Designing a small binder for an EthD domain-containing protein

The site on this bacterial EthD domain-containing protein poses a problem of mixed chemistry. Its helices expose leucine, valine and proline among acidic and basic side chains, so a binder has to cover nonpolar patches without stranding the charges beside them. All structures and binding effects described here come from computation, and none has been measured.

Target sequence: MIVVLGFYKRHPDLSWEEFSDHWRNVHGALLRDTPEPRKAIRRYVQHHLRPNPGFPGESLPFDGFSESWYDSVESRQELWALPLWRDLVIPDEQTFLDTAATRVSVLDSQYTVIGDPITIGGEVVSFF

Starting binder, 63 residues: HDDDDDDEEMRYIIFAYGLRLLKKLGKEEAEDELEELMKAGDEESMEKMYEMVKELQEEMKKR

The binder initially meets the target with two helices. Helix 1 runs past the target's Pro35, Leu84 and Val26, while helix 3 lies along the stretch from target Asp87 to Thr95. Each step edits the best design so far and is compared with it.

The first step, I14V with R20I in helix 1, is predicted to be harmless but no improvement. Binder Val14 only grazes target Leu84 and Leu88, and Ile20 keeps target Val26 but loses the salt bridge to Asp33. New contacts elsewhere, including binder Asp6 with target Lys39, may compensate. The starting design stays.

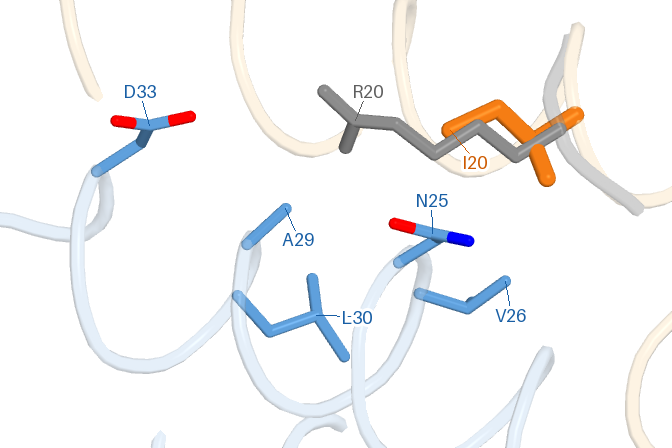
R20I near target Val26 and Asp33, with the old side chain gray, the new one orange and target residues blue. The close-ups each come from a single predicted structure, whose polar contacts are dashed; the text follows the consensus of the predictions, so the two can differ.

Y17V with Q57N comes out far behind in the prediction, with no reliable binding geometry. Binder Tyr17, in helix 1, had touched target Val26, Leu30 and Leu88 and hydrogen-bonded to Asp92, while Gln57, in helix 3, bonded to the target's Leu88 backbone. Both replacements are shorter, and either could be responsible.

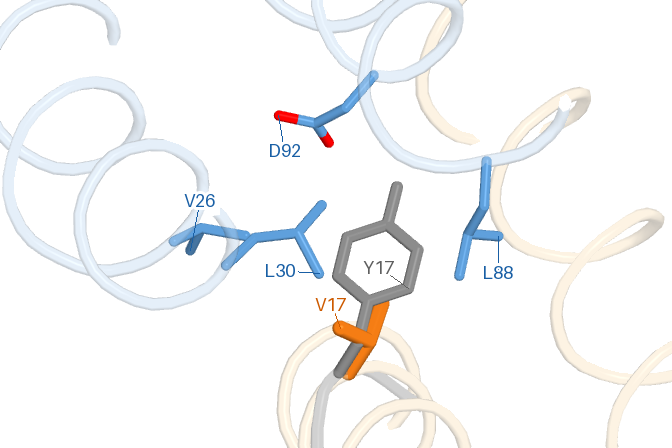
Y17V overlaid on the earlier pose, near target Val26, Leu30, Leu88 and Asp92.

R20K alone is expected to enhance affinity. Binder Arg20 paired with target Asp33 but sat close to the positive Arg32. Lysine gives up both, keeps Val26 and hydrogen-bonds to the target's Asn25 backbone. The new bond and reduced repulsion plausibly outweigh the lost salt bridge, and this becomes the best design so far.

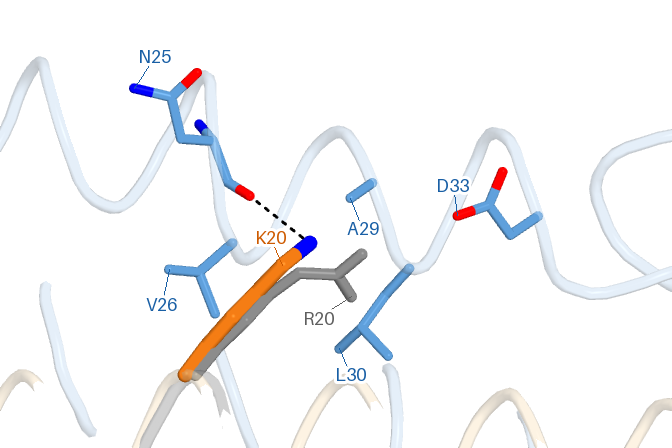
R20K beside target Asn25, Val26 and Asp33.

With I13L, K24H and K61M, computed binding goes down sharply. In helix 1, Leu13 adds target Leu30 to its contacts with Asp33 and Thr34, while His24 loses the salt bridge to target Asp21. In helix 3, Met61 lets go of target Thr95. These modest changes do not clearly explain so large a drop.

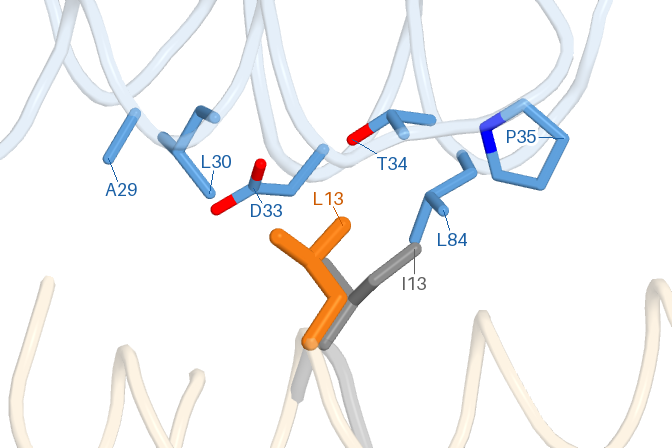
I13L among target Leu30, Asp33 and Thr34.

D2L, D3T and I13A together are predicted to be helpful, and all are carried forward. In the binder's N-terminal loop, Leu2 now rests against target Pro35 and Glu36, where aspartate had no steady contact; Thr3 remains unengaged. Binder Ala13 still touches target Asp33 and Thr34 despite its size. Covering a proline and removing negative charge near Glu36 could both help, but no edit is isolated.

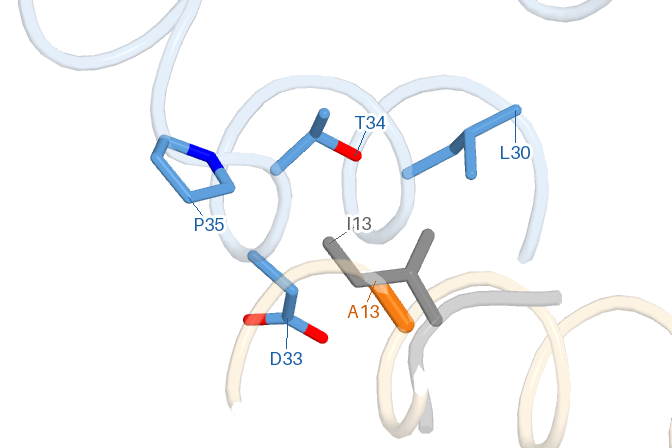
I13A beside target Asp33, Thr34 and Pro35.

The combination of M10A, Y17H and K61E is expected to be a much weaker binder, and its placement is uncertain. It trims binder Met10, which covered target Pro35 and Leu84, shortens the aromatic reach toward Asp92, and reverses the charge beside Pro91 and Gln94. Any of these could contribute.

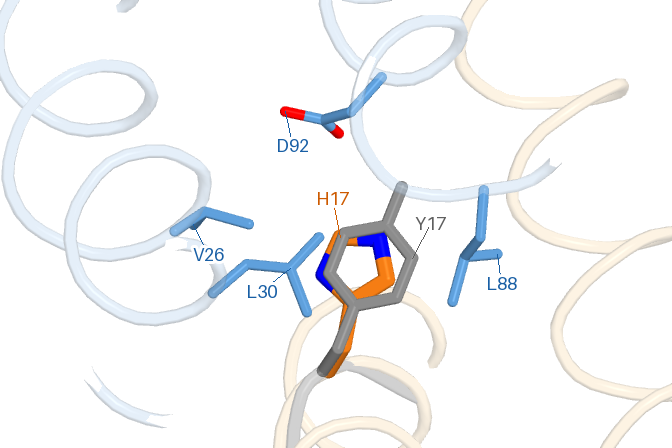
Y17H overlaid on the earlier pose, near target Val26, Leu30 and Asp92.

L2Y, Q57E and K61R come out well behind in the prediction, without a dependable pose. One suspect is binder Glu57: unlike glutamine, it cannot normally donate a hydrogen bond to the target's Leu88 backbone, and it brings negative charge to an acidic stretch. The bulkier Tyr2 and Arg61 cannot be cleared by this step.

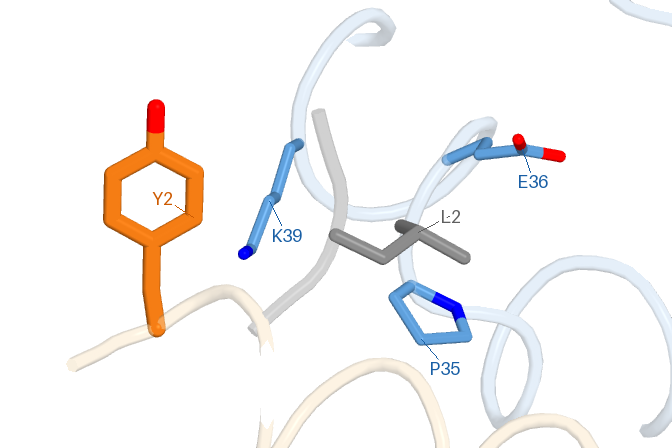
L2Y overlaid on the earlier pose, near target Pro35 and Glu36.

Y17R by itself is predicted to be very harmful, leaving no credible docked arrangement. Arginine could in principle pair with target Asp92, but it probably cannot replace the tyrosine ring against nonpolar Val26, Leu30 and Leu88.

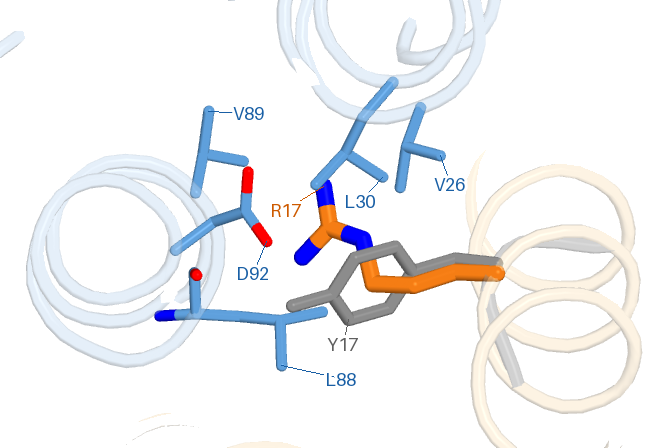
Y17R overlaid on the earlier pose, near target Leu30, Leu88 and Asp92.

Q57Y with K61L is expected to reduce affinity greatly, and the complex cannot be modelled with confidence. Both binder positions border target Pro91. A large ring at 57 may crowd that surface, and leucine removes a positive charge near the target's acidic residues, but the two effects cannot be separated.

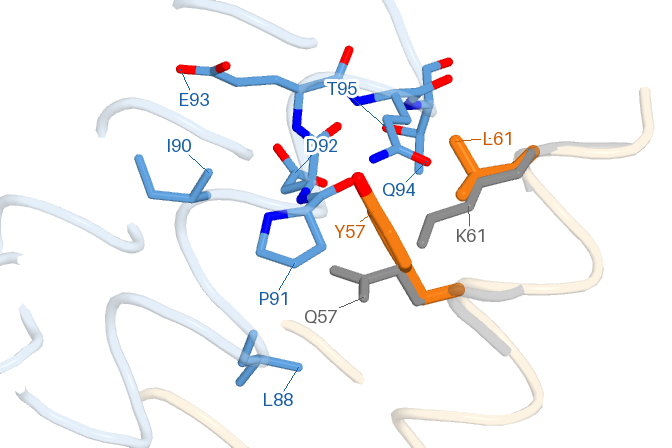
Q57Y and K61L overlaid on the earlier pose, near target Leu88, Pro91 and Gln94.

D6E, I14L and K20R, all in helix 1, leave computed binding about level. Binder Glu6 keeps the salt bridge to target Lys39, and Leu14 leaves target Leu84 and merely brushes Leu88. Binder Arg20 exchanges the Asn25 bond for its earlier pairing with Asp33 and proximity to Arg32. Gains and losses may cancel, and the edits are not kept.

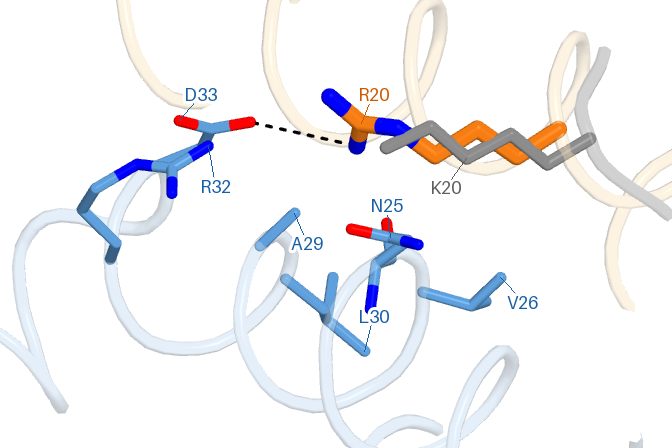
K20R near target Asn25, Arg32 and Asp33.

L2I is predicted to be harmless, though not better. The binder's loop keeps target Glu36 but loses Pro35, suggesting that an exact fit against the proline matters little. Leucine stays.

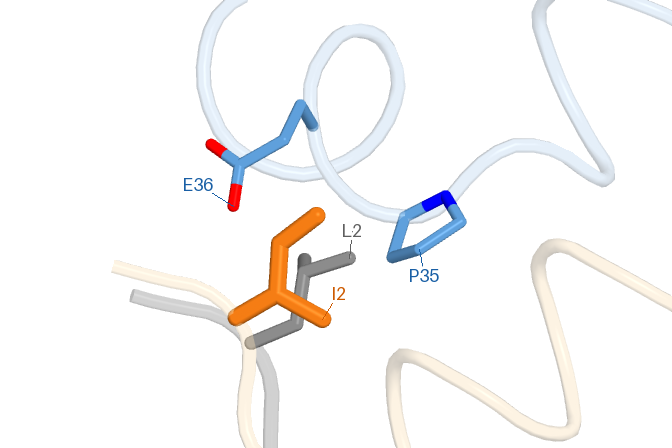
L2I beside target Pro35 and Glu36.

K24T also makes little difference to expected affinity. Binder Lys24 paired with target Asp21 and touched His22, whereas threonine has no steady partner. That salt bridge appears dispensable, perhaps because water competes for it or because binder Lys61 gains contacts with target Gln94 and Thr95. Lysine is retained.

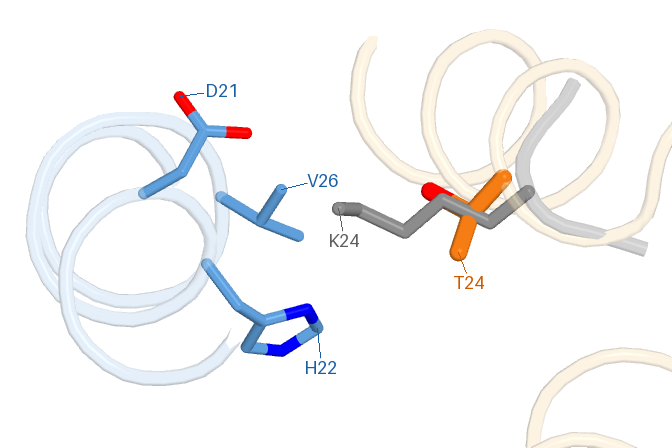
K24T near target Asp21 and His22.

For Y50W, K54T and K61D, all in helix 3, computed binding goes far down and no trustworthy pose emerges. Binder Tyr50 had leaned on target Leu88, which Lys54 only skimmed. Tryptophan may fit poorly, and replacing two lysines, one with an acid, probably suits the region of target Asp87 and Asp92 badly.

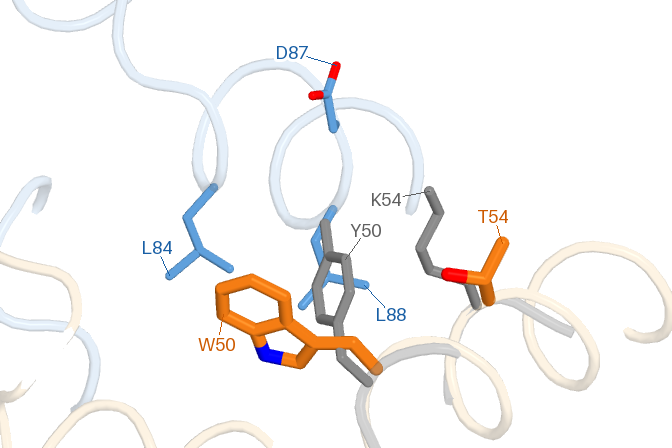
Y50W and K54T overlaid on the earlier pose, near target Leu84, Asp87 and Leu88.

I14Q with K61R comes out even in the prediction and is not adopted. Binder Gln14 touches both target Leu84 and Leu88, so this position need not be strictly nonpolar. Binder Arg61 keeps its charge and target Gln94 while losing Pro91. Its tolerance here points toward L2Y or Q57E as the cause of their earlier shared loss.

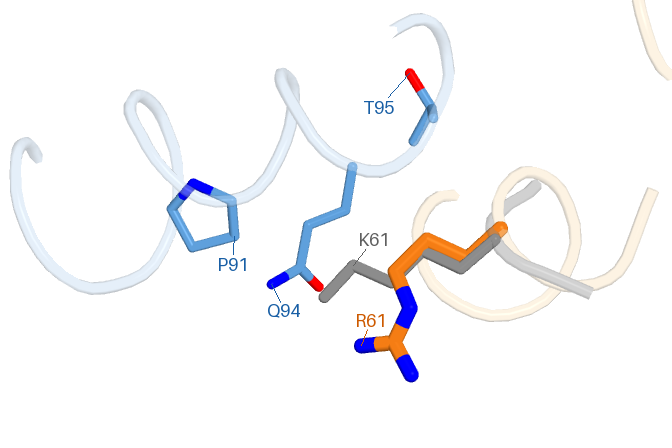
K61R near target Pro91, Gln94 and Thr95.

D6E with Q57I is expected to give a stronger binder and becomes the best design so far. Binder Glu6 preserves the contacts with target Pro35 and Lys39. Binder Ile57 trades a backbone hydrogen bond for nonpolar contact with target Leu88, and still meets Pro91. Nearby, binder Tyr50 gains hydrogen bonds to target Asp87 and the Pro83 backbone, and Ile14 takes up Leu88 as Tyr17 releases it. Better packing around Leu88 is a plausible cause, though neither edit was tried alone.

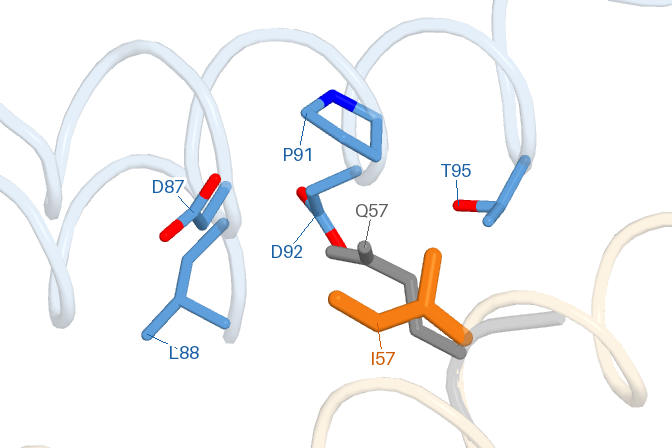
Q57I beside target Leu88 and Pro91.

E9I with Y17E is predicted to be severely harmful, with no reliable placement. It removes binder Glu9's salt bridge to target Arg38 and swaps the tyrosine ring for an acid near target Asp92. Repulsion and lost packing are likely, but the share of each edit is unknown.

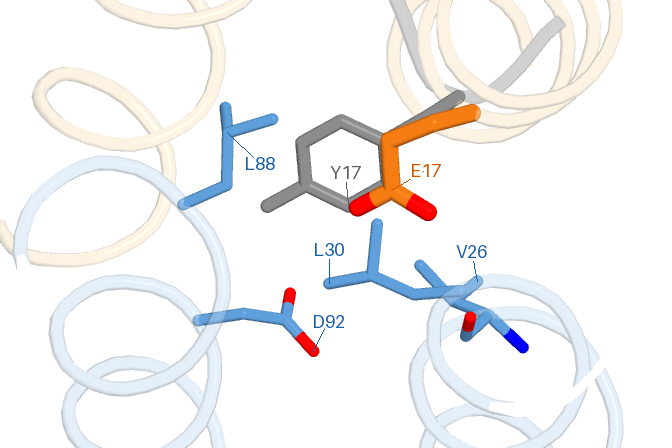
Y17E near target Val26, Leu30 and Asp92.

Y17P alone comes out far behind in the prediction, again without a convincing pose. Proline cannot reproduce tyrosine's reach across target Val26 and Leu30 or its bond to Asp92, and it probably distorts helix 1 as well.

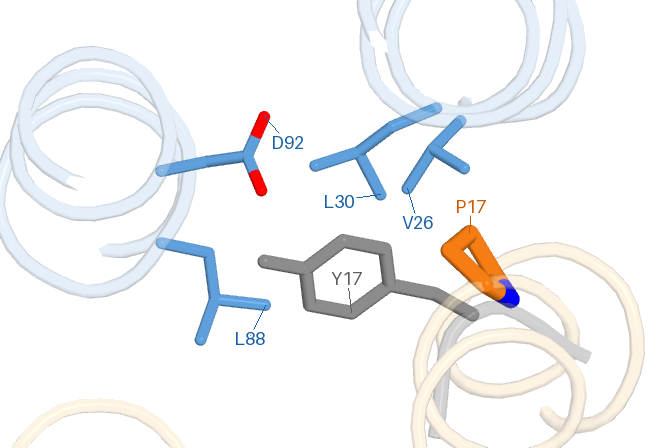
Y17P overlaid on the earlier pose, near target Val26, Leu30 and Asp92.

The best design overall carries D2L, D3T, D6E, I13A, R20K and Q57I. It is expected to be a much stronger binder than the starting design, and its interface is modelled with confidence.

Final binder: HLTDDEDEEMRYAIFAYGLKLLKKLGKEEAEDELEELMKAGDEESMEKMYEMVKELIEEMKKR

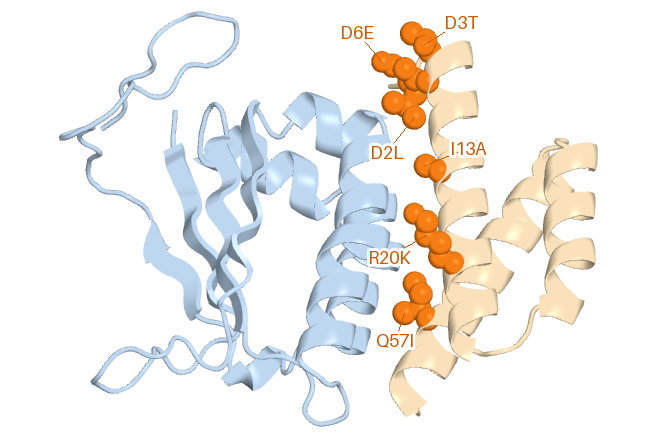
The final complex, with the target pale blue, the binder pale orange and side chains changed from the start as orange spheres.

For this target, the predictions favor an interface built around binder Tyr17, whose ring covers target Val26 and Leu30 while its hydroxyl bonds to Asp92. Every variant replacing it falls far behind, including the lone arginine and proline edits. They also favor lysine at binder position 20, reaching the target's Asn25 backbone. With less certainty, because the edits came in groups, they favor isoleucine at 57 against target Leu88 and Pro91, a small residue at 13, and an aliphatic residue at 2 in a less acidic loop.

Binder acids at 6 and 9 complement target Lys39 and Arg38, Met10 covers Pro35, and Tyr50 bonds to Asp87, though none was tested alone. Binder positions 14 and 24 look tolerant. Position 61 appears to prefer lysine or arginine, since every neutral or acidic replacement belongs to a variant predicted to be much weaker. The predictions argue most firmly against replacing Tyr17, and more tentatively against adding acids to helix 3 or a bulky ring at 57.